# Design review: an antibody Fv against a Streptococcus sobrinus response regulator

The target was the signal transduction response regulator propionate catabolism activator N-terminal domain-containing protein from Streptococcus sobrinus.

Target sequence (residues cited without a prefix): MMPTVKVLGIAPYRELQQSMSEVSKQFPDIEIDTCLANLDSAKEIVKSVSPHQYDAILSRGGTADLIKDMINIPVIDVSISL

Starting Fv (heavy chain H: and light chain L:, each numbered sequentially): VH: EVQLQQSGPELVKPGASVKMSCKASGYTFTDYGLHWNKQSHGKSLEWIGYIIPAIDKTGYNHKFKGKATLTVDKSSSTAYMDVRTLTSEDSAVYYCGRNLFSDESYWGQGTTLTVSS VL: DVLMTQTPLSLPVSLGDQASISCRSSQTLQKSPGFTYLEWYLQKPGQSPKLLIYKVSNRASGVPDRFSGSGSGTDFTLKISRVEAEDLGVYYCFQDEYNPPTFGGGTKLEIK

Structure prediction before any mutation:
């Protein structure tokens, strides 16, 4: 069995959060935990995340830019990928 | 002002369970994770686990899996820790805290648990 | 689990002295580029721990500049340039690079 990739999805709005949850169901080797947060609240959530909890963080646009330098985990801007 | 107010001291019998609380105020509860620590008398701290209300995520130190259970009630901004199958080794002060590895860190005042036959 | 070894266990000082506390990890805390997740806490008698230093060398809000942290790899140091009465208590280092996060055994700073 391949190792599970653990991902934190920080979605600024519910539609994106729902999309991330649906993607998680399609890929059994990827586990995505999601939350609804943007800008300042996203910063505070990232401060609560230890570097060993996730392999990557997904976010979008300005929120992704804001948090990318706060933690040793790669932040992927889904605006570019989706 | 950020505050984490923990429930009062507990004196319990071996074999029982206890549920202690940590009520948060002065900030948006779902914007932060909480962590719990144990300090036996005269000893260092042991990290128990974390809970992140925004994502309904918990994680545990392997030493406390099956022993401690972390939950939250978002509507009351309260975190809970249930400790089961108590023994004298569970006698300690238990702390809840907010934030690790940031310029701000807040800890509750601690809950003293005494397990006595 | 990563063992965090503090020395000395007890550090008697006079007020105004410089103090130096060492913390050594059983594994390097520099696994990846970026931040090293190493903190220092002070626990005064009857109180909960208070954050002093995060990410090796950054002072937490409200912490006086007489406190400084340094180090890399497996070796970390907390220095107090001029000890004051309110600095007395037990100092703990703490790592969150590896699961589970672990504390050092503590160093008691006390008056001679």

All structures and outcomes here are computed predictions, and none was tested experimentally.

## Mutant 1

With F to N at position L:35 and D to N at L:96, predicted affinity sank far below that of the starting design, the first incumbent. L:F35 had lain against the target loop from D69 to N72, and L:D96 had hydrogen-bonded to S50 and H52. The mutant could not be placed reliably on the target. Losing the ring, the charge or both may have been responsible.

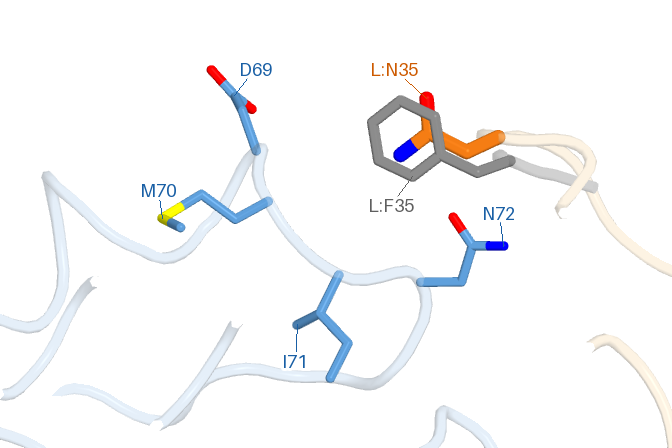
F to N at L:35 beside D69, M70, I71 and N72, with the old side chain gray, the new one orange and target residues blue. Dashes in these pictures mark polar contacts in a single prediction; the description keeps to bonds found in a majority of the models.

## Mutant 2

In the presence of A to Y at H:54 and N to Y at L:99, modelled binding appeared diminished. The alanine had touched I45 on the target helix, and the asparagine had touched H52. Either tyrosine may have been too bulky, but no dependable structure was available to check this.

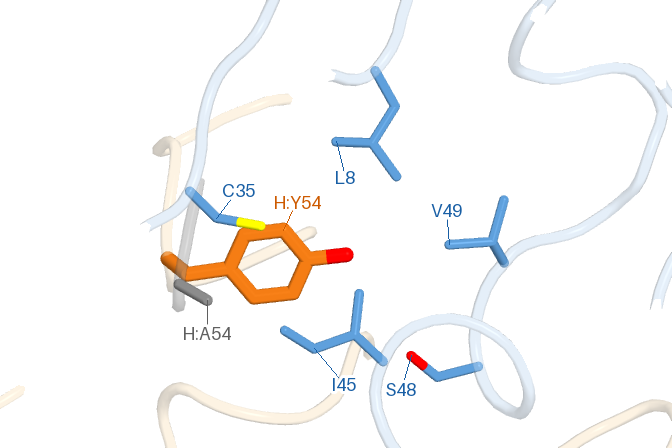
A to Y at H:54, with target L8, C35, I45, S48 and V49.

## Mutant 3

The substitutions were G to S at H:33 and Y to D at L:37, and the computed verdict was strongly destabilizing for binding. The H:G33 backbone had bonded to S48, while L:Y37 had covered P51 and N72 and bonded to the N72 backbone. The new contacts were uncertain, though a short, charged aspartate seemed unlikely to replace the tyrosine's surface or reach.

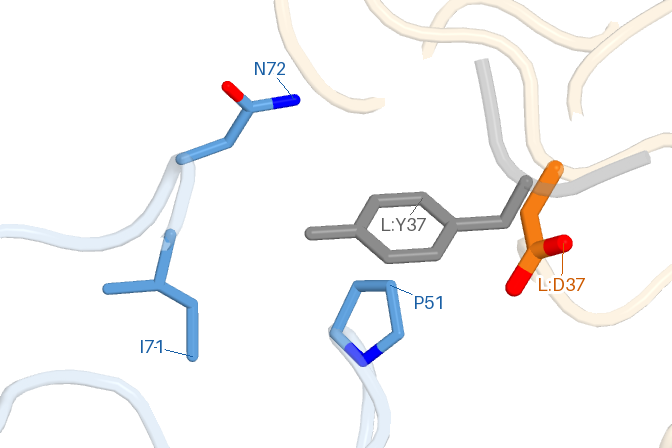
Y to D at L:37, with target P51, I71 and N72.

## Mutant 4

Introducing D to N at H:31 gave much tighter predicted binding, and this mutant became the incumbent. The asparagine kept the backbone hydrogen bond with I45, shifted its packing from S41 to E44 and hydrogen-bonded to that glutamate. A neutral amide probably suited E44 better than a second negative charge did. Elsewhere, H:I52 met S48 and H:S102 left K47.

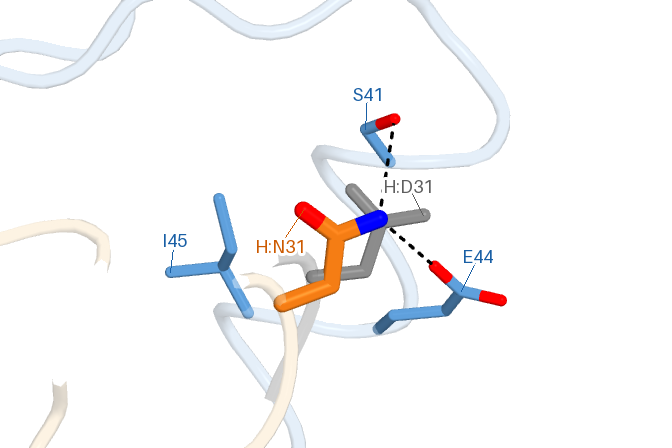
D to N at H:31, with target S41, E44 and I45.

## Mutant 5

G to P at L:34 seemed binding-neutral in the prediction, and the incumbent stayed. Both residues only grazed N72, suggesting that this position contributed little directly. A new backbone hydrogen bond from L:S32 to N72 brought no evident benefit.

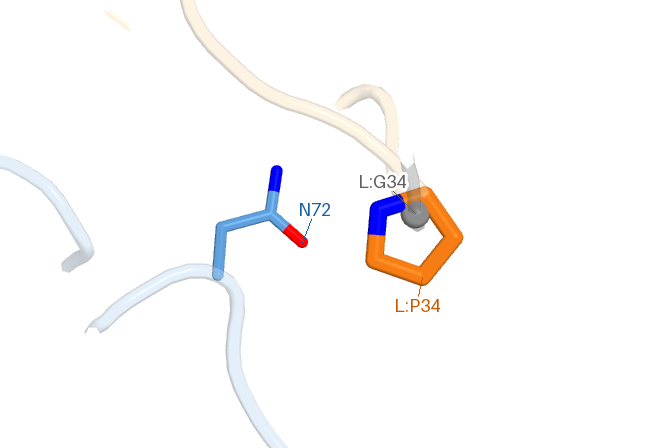
G to P at L:34, with target N72.

## Mutant 6

Together, I to V at H:55, L to A at H:100, F to I at H:101 and F to H at L:35 produced tighter predicted binding. All four were carried forward.

Neither H:L100 nor H:F101 had held a steady contact. H:A100 now brushed K47 and S48, while H:I101 packed against K47 and I71 and formed a backbone hydrogen bond with K47. H:V55 kept C35 but exchanged L8 for D33 and T34. L:H35 retained the I71 and N72 contacts, trading packing against D69 and M70 for a hydrogen bond to the D69 backbone. Elsewhere, H:Y32 reached S48, H:W47 reached H52, and H:I52 moved from S48 to Y54. Closer engagement of CDR-H3 was a plausible cause, but no substitution was tested alone.

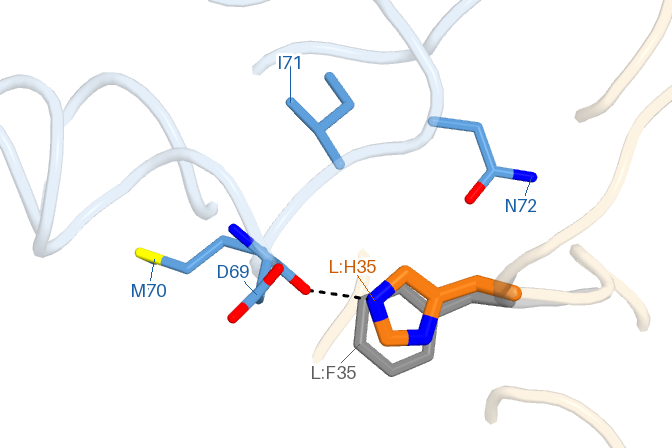
F to H at L:35, with target D69, M70, I71 and N72.

## Mutant 7

With G to S at H:33 alone, predicted affinity fell below the incumbent's. Serine kept the backbone bond to S48 and added packing and hydrogen bonds there. However, H:E104 lost its salt bridge with K47 and H:W47 left H52, although H:S102 gained contact with K47. Making room for even a small side chain may have displaced more valuable interactions.

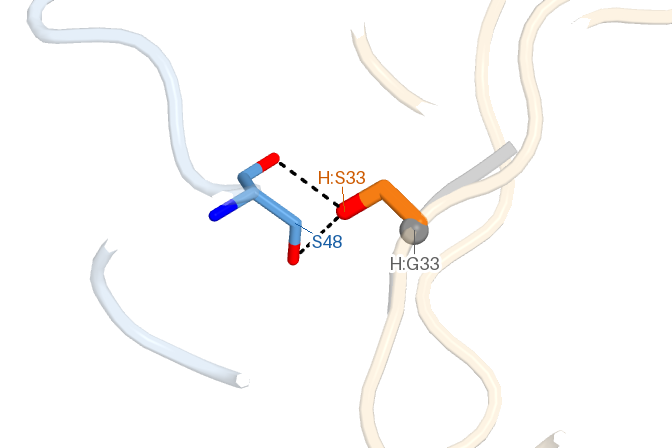
G to S at H:33, with target S48.

## Mutant 8

With V to N at H:55 and Y to F at L:37 present, modelled binding appeared greatly diminished. H:V55 had rested on the strand from D33 to C35, and L:Y37 had bonded to the N72 backbone. No trustworthy complex emerged. The cost may have come from burying a polar amide, removing the tyrosine hydroxyl, or both.

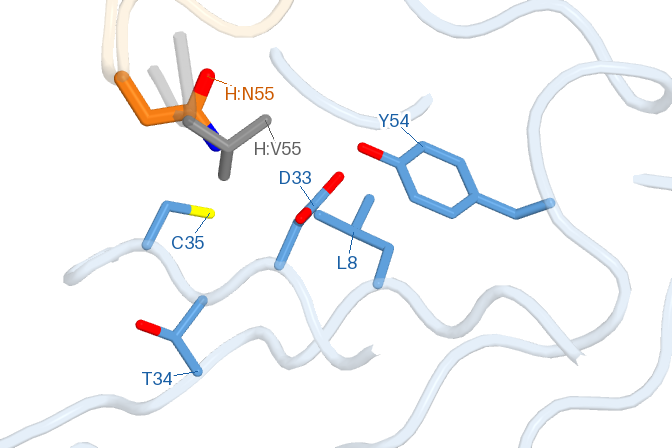
V to N at H:55, with target L8, D33, T34, C35 and Y54.

## Mutant 9

This mutant combined G to R at H:33, A to R at H:54, N to G at H:99 and N to Y at L:99. The predicted verdict was severely destabilizing for binding. H:G33 had bonded to S48 and H:N99 to S48 and S50, while H:A54 and L:N99 had touched I45 and H52, respectively. Crowding and lost hydrogen bonds were both plausible, but the mutant's binding geometry was unresolved.

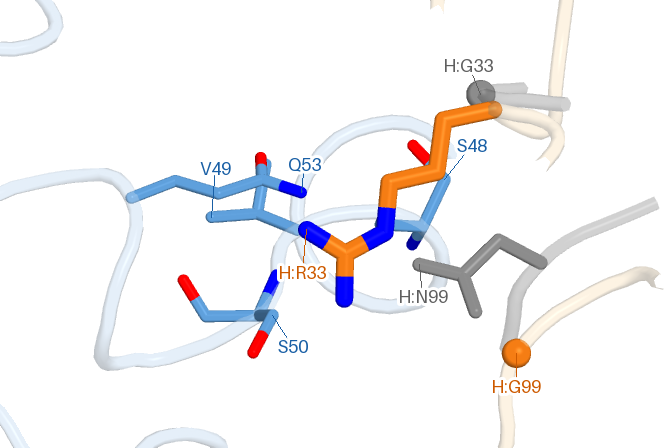
G to R at H:33 and N to G at H:99, with target S48, V49, S50 and Q53.

## Mutant 10

When Y to K at H:32 was introduced, the prediction was looser binding. Tyrosine had hydrogen-bonded to E44 and packed against E44 and S48. Lysine kept only the E44 packing and formed no salt bridge despite its opposite charge, suggesting that the ring fitted this helix face better. The bond from H:N31 to S41 and packing by H:W47 and H:I52 also disappeared. Gains elsewhere, including a salt bridge from H:K57 to target E31, did not compensate.

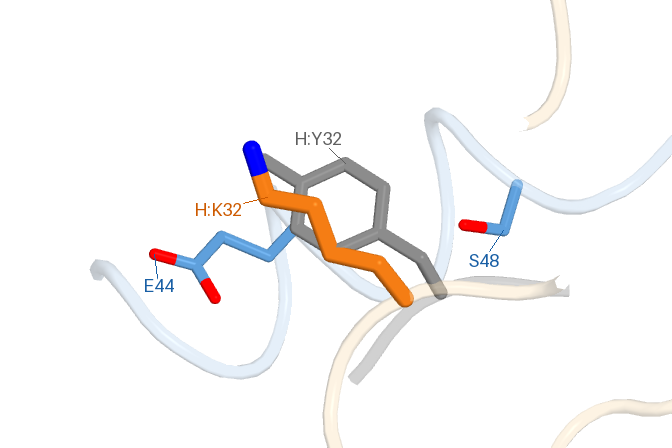
Y to K at H:32, with target E44 and S48.

## Mutant 11

A to I at H:54 with S to T at H:105 seemed to help predicted binding, and both entered the incumbent. Isoleucine kept alanine's contact with I45 and also reached C35, spanning helix and strand. H:105 had no lasting target contact in either form, so added hydrophobic packing was the likelier explanation, though it was not isolated. H:N99 gained a backbone bond to S48, while H:N31 shifted its packing to I45 and lost its backbone bond there.

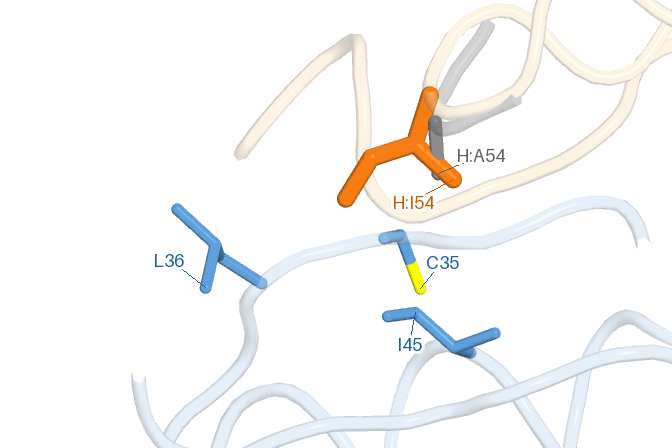
A to I at H:54, with target C35, L36 and I45.

## Mutant 12

What I to V at H:52, E to L at H:104, P to Q at L:33 and Y to F at L:37 produced was far weaker predicted binding. The shorter H:V52 no longer reached Y54, and H:L104 touched K47 without the salt bridge. L:F37 still covered P51 and N72 but lacked the hydroxyl to bond to the N72 backbone. L:33 remained peripheral. Any of these losses could have mattered.

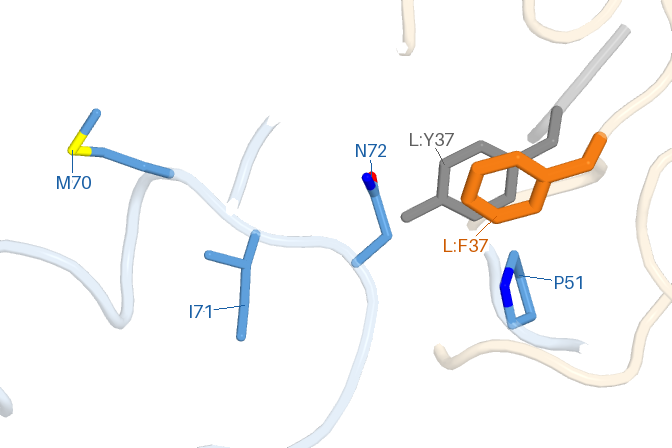
Y to F at L:37, with target P51, M70, I71 and N72.

## Mutant 13

With Y to Q at H:32 and D to G at L:96, expected affinity dropped far below the incumbent's. Glutamine preserved the packing against E44 and S48, but glycine could not make aspartate's hydrogen bonds to S50 and H52. H:N99 also lost its bonds to S48 and S50. Disruption of this polar network was a likely cause, although the missing ring may have contributed.

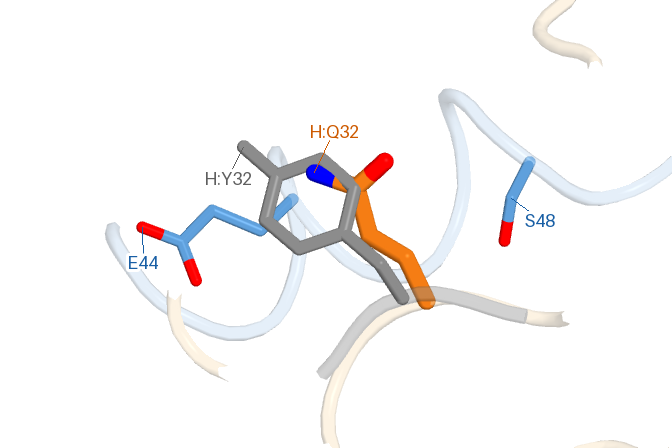
Y to Q at H:32, with target E44 and S48.

## Mutant 14

In the presence of N to D at H:31, A to V at H:100, E to K at L:97 and N to I at L:99, computed binding appeared sharply diminished. H:D31 regained the I45 backbone bond but lost the hydrogen bond to E44, consistent with mutant 4. H:V100 packed against K47, L:K97 stayed marginal and L:I99 kept contact with H52. Indirect losses may also have counted: the H:E104 salt bridge and the H:N99 bonds to S50 and the S48 backbone.

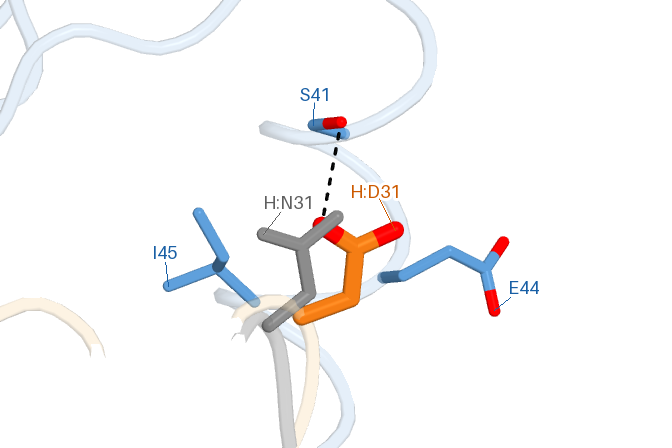
N to D at H:31, with target S41, E44 and I45.

## Mutant 15

The substitutions were I to V at H:54, H to Y at L:35, D to H at L:96 and N to L at L:99. The predicted verdict was neutral for binding, and none was kept. H:V54, L:Y35 and L:L99 reproduced their predecessors' contacts, whereas L:H96 bonded to S50 but no longer to H52. New packing of H:Y50 against H52 and L:E97 against P51 may have offset that loss.

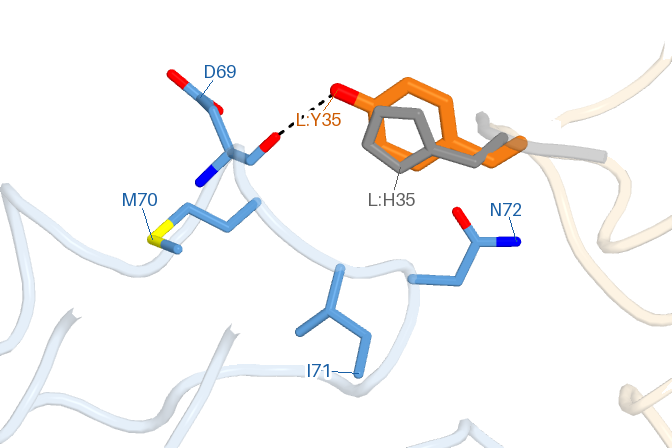
H to Y at L:35, with target D69, M70, I71 and N72.

## Mutant 16

Introducing D to H at L:96 by itself led to much looser predicted binding. Histidine again bonded to S50 and not to H52. This time H:N99 also lost S50, and L:H35 lost D69 and I71, despite some new contacts elsewhere. Aspartate probably fitted this polar site better. The accompanying substitutions in mutant 15 apparently compensated for histidine, though the contacts did not reveal which was responsible.

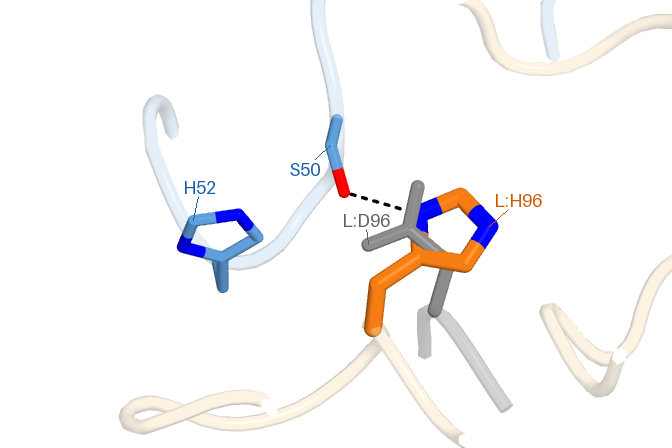
D to H at L:96, with target S50 and H52.

## Mutant 17

I to R at H:54, Y to E at L:37, E to N at L:97 and Y to R at L:98 seemed to hurt predicted binding badly. H:I54 had packed against C35 and I45, and L:Y37 against P51 and N72, while the other two had only skimmed the target. Charges at the two packing sites were the likeliest problem, but no reliable bound arrangement was obtained.

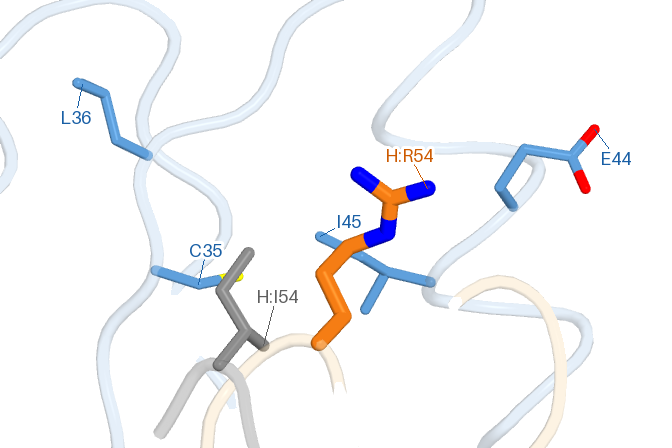
I to R at H:54, with target C35, L36, E44 and I45.

## The final design and what the target wants

Mutant 11 was the best design overall, with a confidently modelled interface and far better predicted binding than the start. It carried the substitutions of mutants 4, 6 and 11, giving H:N31, H:I54, H:V55, H:A100, H:I101, H:T105 and L:H35.

Final Fv: VH: EVQLQQSGPELVKPGASVKMSCKASGYTFTNYGLHWNKQSHGKSLEWIGYIIPIVDKTGYNHKFKGKATLTVDKSSSTAYMDVRTLTSEDSAVYYCGRNAISDETYWGQGTTLTVSS VL: DVLMTQTPLSLPVSLGDQASISCRSSQTLQKSPGHTYLEWYLQKPGQSPKLLIYKVSNRASGVPDRFSGSGSGTDFTLKISRVEAEDLGVYYCFQDEYNPPTFGGGTKLEIK

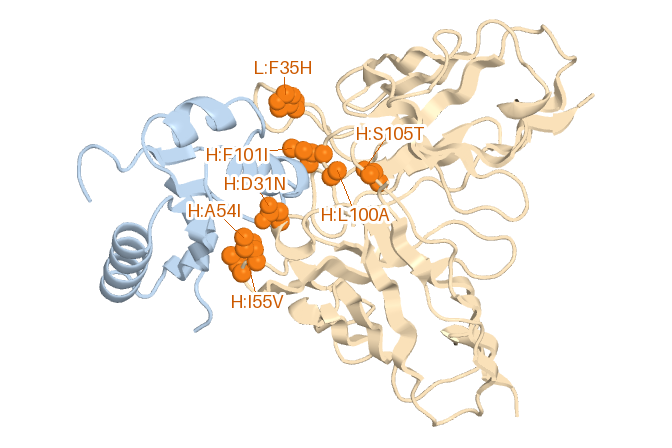
The final complex, with the target pale blue, the binder pale orange and side chains that differ from the start as orange spheres.

Along the target helix from S41 to S48, the predictions favored a neutral amide at H:31, tyrosine at H:32 and glycine at H:33, each supported by a single substitution. On evidence from combined substitutions, they also favored branched hydrophobic residues at H:54 and H:55 over C35 and its neighbors, isoleucine at H:101 against K47 and I71, and glutamate at H:104 paired with K47.

At S50 and H52, they favored a hydrogen-bond network built on H:N99 and L:D96, with histidine at L:96 tolerated only alongside other changes. The loop from D69 to N72 was best served by a ring at L:35 and tyrosine at L:37. Every mutant replacing that tyrosine fared far worse, though each carried other substitutions too.

The predictions argued against an acid at H:31, lysine at H:32, added bulk at H:33 and, less certainly, arginine or tyrosine at H:54. Extra local contacts did not improve predicted binding when the K47 salt bridge or the bonds around S50 were lost in exchange.